# Nanobody swaps at the sheet face of ribosomal protein bS6

The binder covers a face of beta strands and their bordering loops on bS6, a small ribosomal subunit protein from Clostridia. Aliphatic and aromatic side chains make up much of this surface, with acidic and basic residues alongside them.

Target sequence: MNKYELAMILSPVLDEEGRVEEVAKIQATLERFGAKIEKVDDWGKRKLAYEIKKVNEGFYSFTAFEAPADAPAEIESRMRIMENVLRYLIIRKEA

Starting nanobody (VHH): QVQLQESGGGLVQAGGSLRLSCAASGRTSNTYVMGWFRQAPGKEREFVATVLWVFGLAVYADFVKGRFTLSRDNAKNMVYLQMNSLKPEDTAVYYCGASKGIYEQADPVSFDYWGQGTQVTVSS

Computed backbone of the complex, before any changes:
Amino acid sequence: MNKYELAMILSPVLDEEGRVEEVAKIQATLERFGAKIEKVDDWGKRKLAYEIKKVNEGFYSFTAFEAPADAPAEIESRMRIMENVLRYLIIRKEA
Amino acid sequence: QVQLQESGGGLVQAGGSLRLSCAASGRTSNTYVMGWFRQAPGKEREFVATVLWVFGLAVYADFVKGRFTLSRDNAKNMVYLQMNSLKPEDTAVYYCGASKGIYEQADPVSFDYWGQGTQVTVSS
């Protein structure tokens, strides 16, 4: 099990219910690939430093988790095709 | 492995402007967040502004209220803090920090590297 951090930006067009549903879907994806979620920090809507897909704001969320070494690649393959995920980044933390 | 050097501090009248610079050198490929913190005498180091490189996410402390602008030059590994409409309560030593993580960008304990600091003094 390795320690990871996920940063993501969700589409600003999501309403509150849509955002809650999208976050839940992403958390389920993490858990599906063996992640143990340790902490979630929701920063809300923030202005972007530059445009992403013609928008200049988005919902920012950060997740600390532990997972098997092969989980990040699987998680990334799923998140890459999620329409409401504008950006994501998973990093591995040094032990 | 990462060295940070701040510059641009000094004495300025209330309402004035300063531009702080932070040069990063060494093994910077694994530093994902850089930013500015400040520390007034007798106080804890507090968050001012940070940026997550990959997203271009710049986050500012509430007290900034649009007065400060964080920018970067990726080619030169430089981070800048343009400070406008300065107030006496902005007086502090300003530190450049860098983190190998992306979580809790506003928390100084999450930062792995620090510069020496540059003094900003706002009079009046």

All structures and outcomes here are computed from predicted models of the interface, and none is measured. Numbering runs sequentially along each chain rather than following an antibody scheme.

At the start, the binder's CDR2 loop sets F55 against target A7, M8, I9, R87, Y88 and L89. CDR3 lies over target E5, K39, D41 and F62, and Y32 in CDR1 touches target I91. Each candidate is made from, and compared with, the best design so far, called the reference.

## CDR3 and CDR2 across the sheet

The first candidate swaps I to L at position 102 and A to R at position 106, both in CDR3, and is more likely to bind, by the model. L102 keeps the contacts with target E5, A7, L89 and I91, adding packing on F62 and a backbone hydrogen bond to Y60. R106 reaches target W43, where alanine had no lasting contact, although it sits near the like charge of target R46. Elsewhere, binder F55 gains target Y60, and binder E104 loses its salt bridge to target K39. Leucine may fit the hydrophobic strands better, but neither swap is isolated. Both enter the reference.

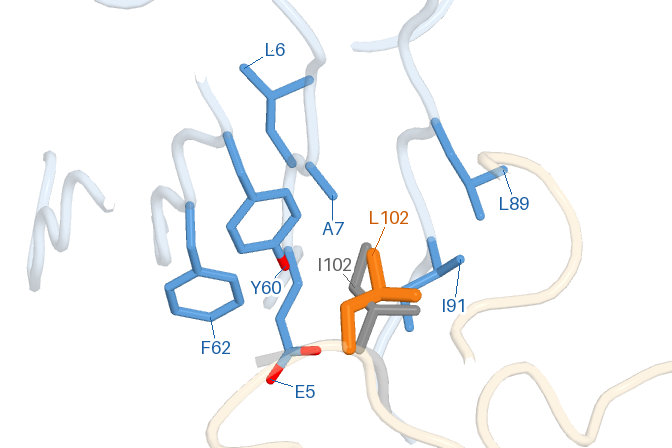
I to L at position 102 among target E5, Y60, F62 and L89, with the old side chain gray, the new one orange and target residues blue. The close-ups each come from a single predicted structure, whose polar contacts are dashed; the discussion ignores those that don't recur across predictions.

Swapping L to I at position 57 in CDR2 is predicted to be harmful, though with some doubt. Leucine rests on target R46 and Y60, whereas isoleucine meets target I9 and L48, and binder E104 regains its salt bridge. Branching nearer the backbone may steer the side chain away from a useful aromatic contact. The reference keeps L57.

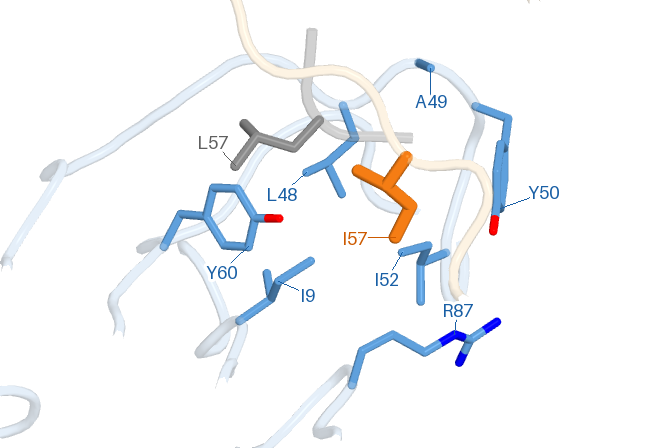
L to I at position 57, with target I9, L48 and Y60.

With L to V at position 102 and Y to R at position 103, the next candidate is less likely to bind, by the model. The shorter valine loses target L89 and the backbone hydrogen bond to target Y60. Arginine trades tyrosine's hydrogen bonds to target K39 and D41 for salt bridges to E5 and D41, while bringing positive charge near K39. The losses at position 102 may outweigh the new ion pairs, but the effects cannot be separated. Neither swap is kept.

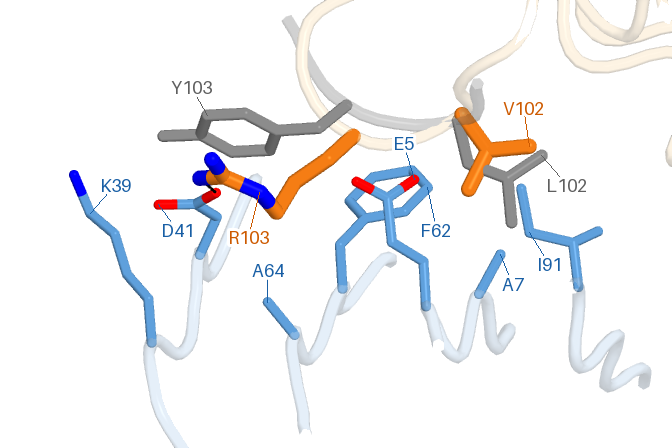
L to V at position 102 and Y to R at position 103, with target E5, K39, D41 and F62.

Two CDR2 swaps, V to G at position 54 and L to T at position 57, are together predicted to be very harmful. In the reference, V54 touches target L89 and makes a backbone hydrogen bond to R87, while L57 lies against target R46 and Y60. The candidate cannot be placed reliably on the target, so its contacts are unknown. Loss of hydrophobic surface and a looser loop are plausible causes, and the pair is dropped.

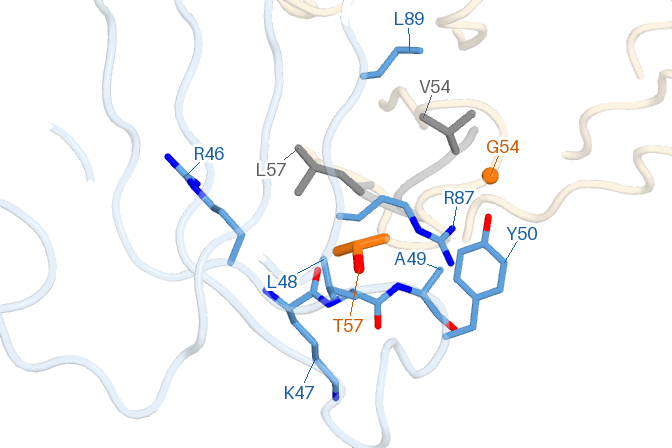
V to G at position 54 and L to T at position 57, laid onto the reference's pose near target R46, L48, R87 and L89.

Changing L to Y at position 52 in CDR2 and Y to H at position 103 makes the design less likely to bind, by the model. L52 normally touches target Y60, and Y103 spans target K39, D41 and F62. No dependable arrangement emerges after the swaps. Tyrosine may crowd the first site, or histidine may cover the second less fully. The reference stands.

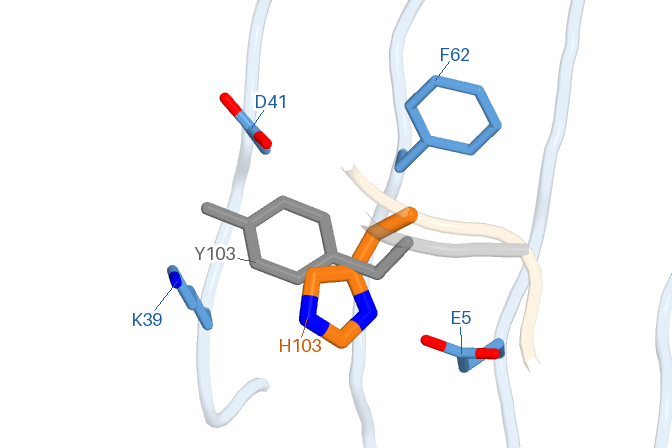
Y to H at position 103, with target E5, K39, D41 and F62.

The pairing of L to P at position 52 with G to T at position 101 is predicted to be strongly harmful. It replaces the leucine against target Y60 and a CDR3 glycine that only grazes target E5, I91 and K93, and it leaves the binder's placement uncertain. Proline could distort CDR2, or branched threonine could fit poorly at position 101. Both are discarded.

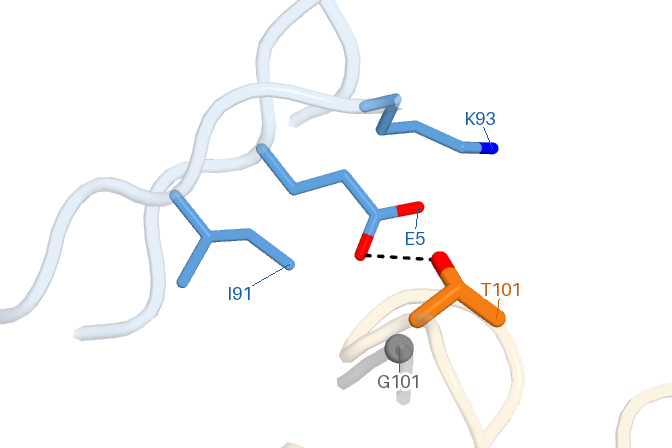
G to T at position 101, with target E5, I91 and K93.

## The patch around target L89 and its neighbours

On its own, F to T at position 55 leaves the binder far less likely to bind, by the model. The phenyl ring of the reference touches target A7, M8, I9, Y60, R87, Y88 and L89, bridging several strands. Threonine yields no trustworthy complex, probably because it is too small and polar to fill this site. F55 stays.

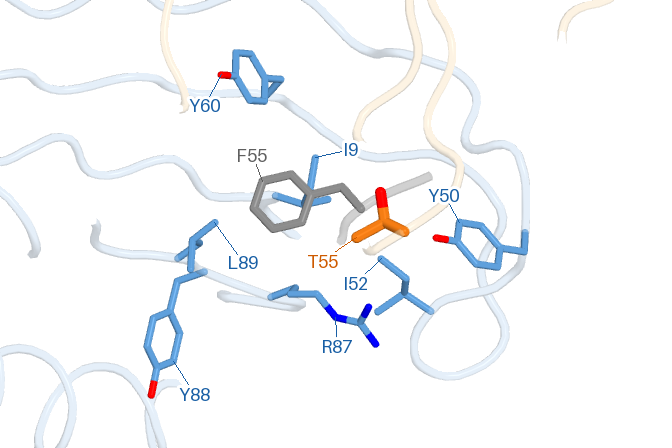
F to T at position 55, laid onto the reference's pose among target I9, Y60, R87 and L89.

A candidate with Y to G at position 32 and F to Y at position 55 is much less likely to bind, by the model. Glycine removes the CDR1 ring that lies on target L89 and I91, while tyrosine brings a hydroxyl to the largely nonpolar site of binder F55. Either could be costly, and the model gives no firm new contacts to decide between them. Neither is retained.

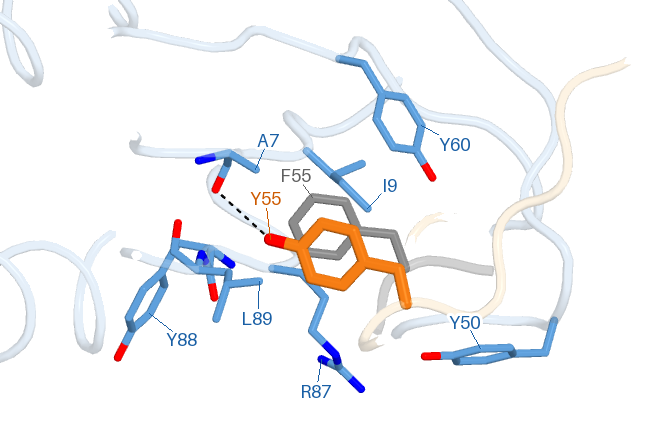
F to Y at position 55, with target A7, I9, Y60 and L89.

Combining F to Y at position 55 with G to M at position 101 is predicted to be very harmful. The binder has no settled position on the target. A hydroxyl buried near target A7 and I9 might lack a partner, and methionine might be too long for the space by target E5, I91 and K93. Tyrosine's own share remains unclear, and the reference is unchanged.

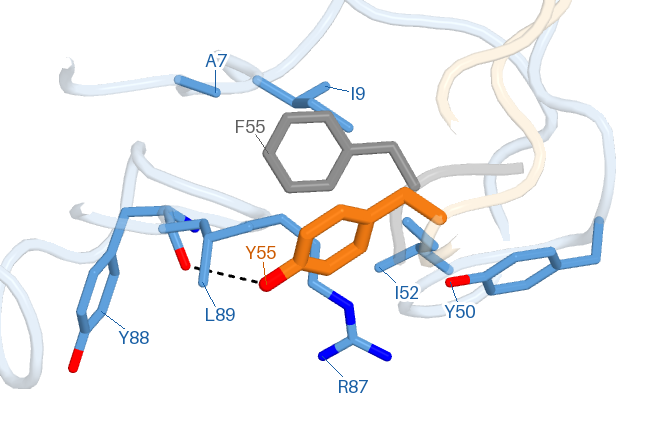
F to Y at position 55, with target I9, Y50, I52 and R87.

The single swap of Y to D at position 103 makes binding far less likely, by the model. Tyrosine lies against target F62 and hydrogen bonds to K39 and D41, whereas the aspartate candidate cannot be positioned with confidence. Aspartate removes the ring and would put negative charge near target D41 and E5, so lost packing and repulsion are both plausible. It is not adopted.

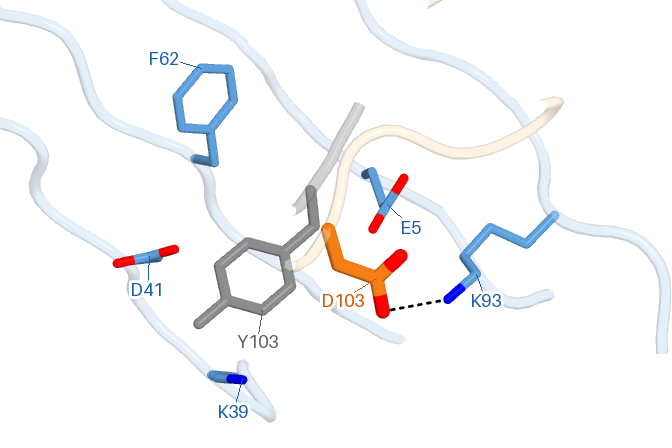
Y to D at position 103, with target E5, K39, D41 and F62.

In CDR1, Y to I at position 32 is predicted to be severely harmful. Tyrosine covers target L89 and I91, and no reliable interface is obtained with isoleucine. Hydrophobic character alone therefore seems insufficient, and the reach or flat shape of the ring may matter. The reference keeps Y32.

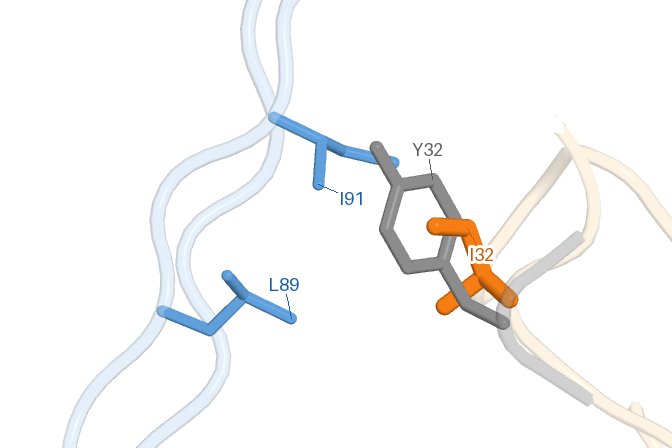
Y to I at position 32, with target L89 and I91.

## Around target D41, W43 and the adjoining loop

Swapping E to I at position 104 in CDR3 is predicted to be helpful. In the reference, the glutamate has no salt bridge and lies near the like charge of target D41. Isoleucine removes that charge and settles against target W43 and Y60. Relief of repulsion and new packing on aromatic rings probably both contribute. This candidate becomes the reference.

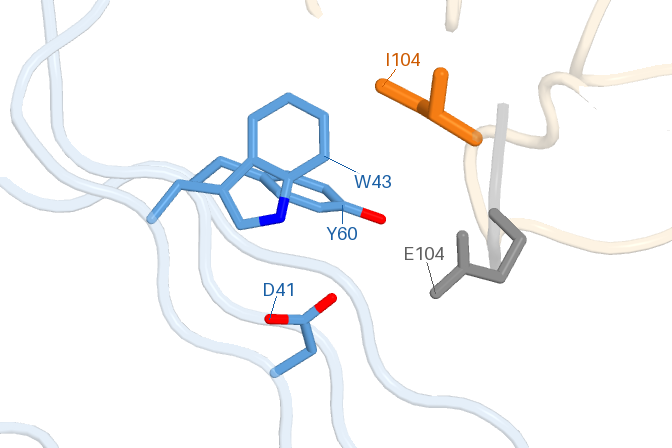
E to I at position 104, with target D41, W43 and Y60.

With Y to W at position 32 and G to E at position 56, the design is far less likely to bind, by the model. The reference has Y32 on target L89 and I91, and G56 of CDR2 hydrogen bonded, backbone to backbone, with target A49. The candidate's contacts cannot be established. Tryptophan may be too bulky, or a side chain at position 56 may obstruct the close approach of the backbones. Both are set aside.

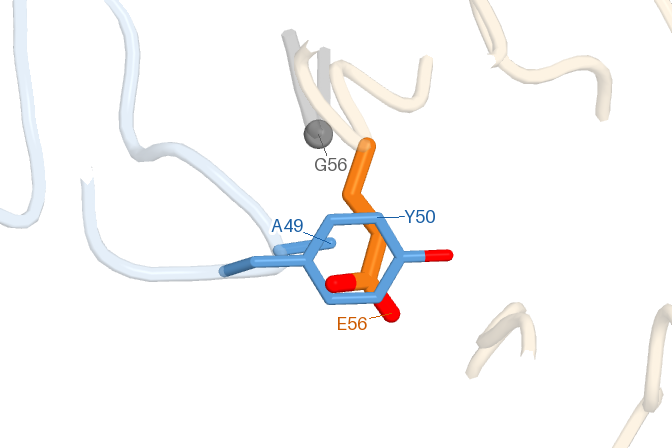
G to E at position 56, laid onto the reference's pose beside target A49 and Y50.

Together, Y to R at position 103 and I to M at position 104 are predicted to be helpful. Arginine keeps the packing on target K39 and F62 and turns a hydrogen bond to D41 into a salt bridge, despite the nearby positive charge of K39. Methionine holds target W43 and Y60 and adds a backbone hydrogen bond to Y60, while binder L57 loses a contact with W43. Arginine also appeared in the less favorable candidate carrying V102, so either valine was the liability there or arginine's effect depends on its neighbours. Both swaps pass into the reference, with the credit undivided.

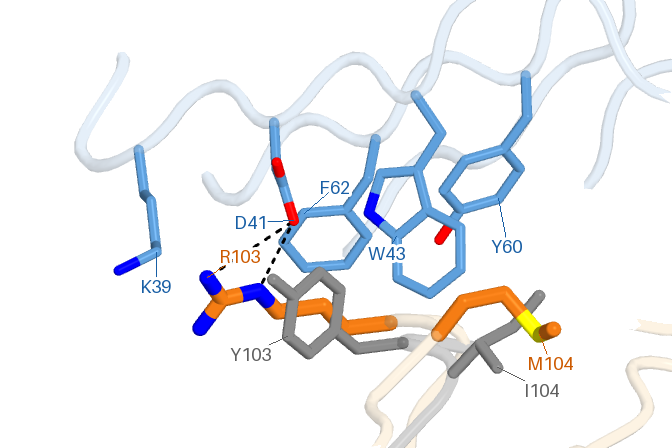
Y to R at position 103 and I to M at position 104, with target K39, D41, W43, Y60 and F62.

## The strand surface at target I91, Y60 and E5

The swap of Y to R at position 32 is predicted to be very harmful. Arginine still touches target I91 but gives up L89, and binder F55 loses its backbone hydrogen bond to target Y50. A flexible, charged side chain seems a poor cover for these aliphatic residues, and the disturbance appears to reach CDR2. Tyrosine is retained.

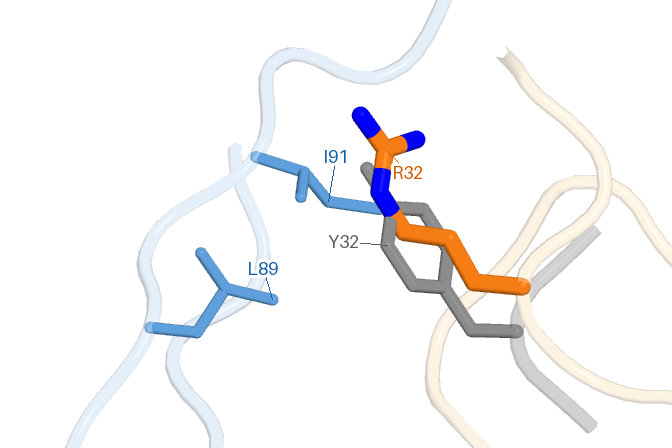
Y to R at position 32, with target L89 and I91.

A candidate carrying L to W at position 52 and M to V at position 104 is much less likely to bind, by the model. Both original residues touch target Y60, and M104 also reaches target W43. The new complex is too uncertain to read. Tryptophan could crowd the site, or valine could be too short to span the rings as isoleucine and methionine do. Neither is carried forward.

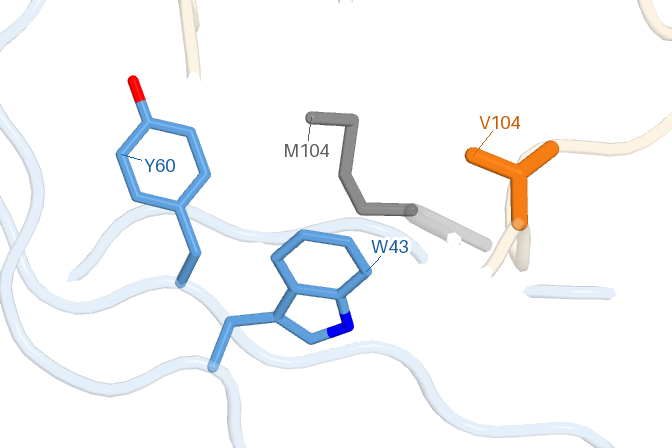
M to V at position 104, with target W43 and Y60.

Swapping L to Y at position 102 along with Q to V at position 105 is predicted to be strongly harmful. L102 nestles among target E5, A7, F62, L89 and I91, whereas Q105 has no persistent target contact. No credible placement is found for the candidate. Tyrosine may overfill the leucine site, though valine could also alter the shape of CDR3. The reference holds.

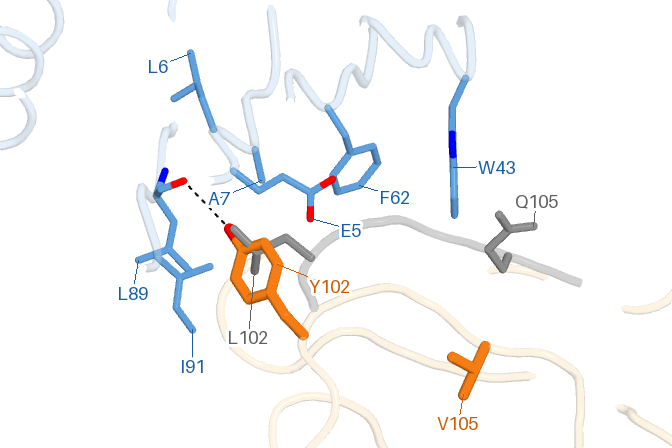
L to Y at position 102 and Q to V at position 105, with target A7, W43, F62, L89 and I91.

With G to S at position 101, the design is more likely to bind, by the model. Glycine only brushes target E5, I91 and K93, while serine hydrogen bonds to E5. The neighbouring binder residue K100 also gains a backbone hydrogen bond to target K93. Serine seems small enough to add a polar contact without crowding, which may distinguish it from threonine and methionine, although those were tried only alongside other swaps. S101 is kept.

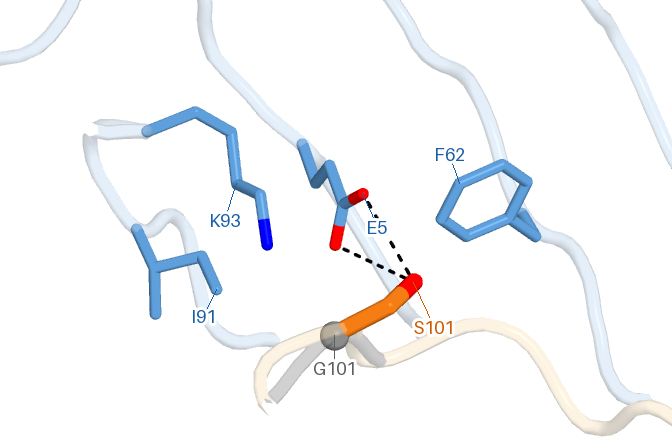
G to S at position 101, with target E5, F62, I91 and K93.

## The whole interface

The S101 candidate is the best design overall. It has a confidently predicted interface and is far more likely to bind than the starting nanobody, by the model. All its differences from the start lie in CDR3: S101, L102, R103, M104 and R106.

Final sequence: QVQLQESGGGLVQAGGSLRLSCAASGRTSNTYVMGWFRQAPGKEREFVATVLWVFGLAVYADFVKGRFTLSRDNAKNMVYLQMNSLKPEDTAVYYCGASKSLRMQRDPVSFDYWGQGTQVTVSS

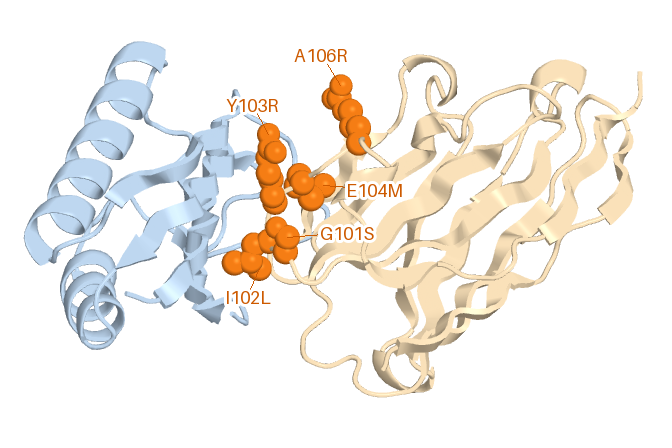
The final complex, with the target pale blue, the binder pale orange and side chains that differ from the start shown as orange spheres.

The predictions favor a binder that covers the hydrophobic strands with closely fitted side chains. These are phenylalanine at position 55 against target A7, I9 and L89, tyrosine at 32 over target L89 and I91, and leucine at 102 reaching target F62 and L89. They also favor leaving CDR2 as it starts, including L52, V54, G56 and probably L57, with the loop's backbone hydrogen bonds to target A49, Y50 and R87.

In the rest of CDR3, the predictions favor a small hydrogen bond donor at position 101 for target E5, and methionine or isoleucine at 104 for target W43 and Y60. Position 103 suits a long side chain that both packs on target F62 and bonds to D41, either tyrosine or, alongside L102 and M104, arginine. The separate value of R106 is unknown.

The clearest things to avoid, by the model, are acidic residues at binder positions 103 and 104 near target D41, a small polar residue at 55, and loss of the ring at 32. Extra bulk at 52, 56 or 102, anything larger than serine at 101, and a ring hydroxyl at 55 also look unfavorable, though that evidence comes only from paired swaps.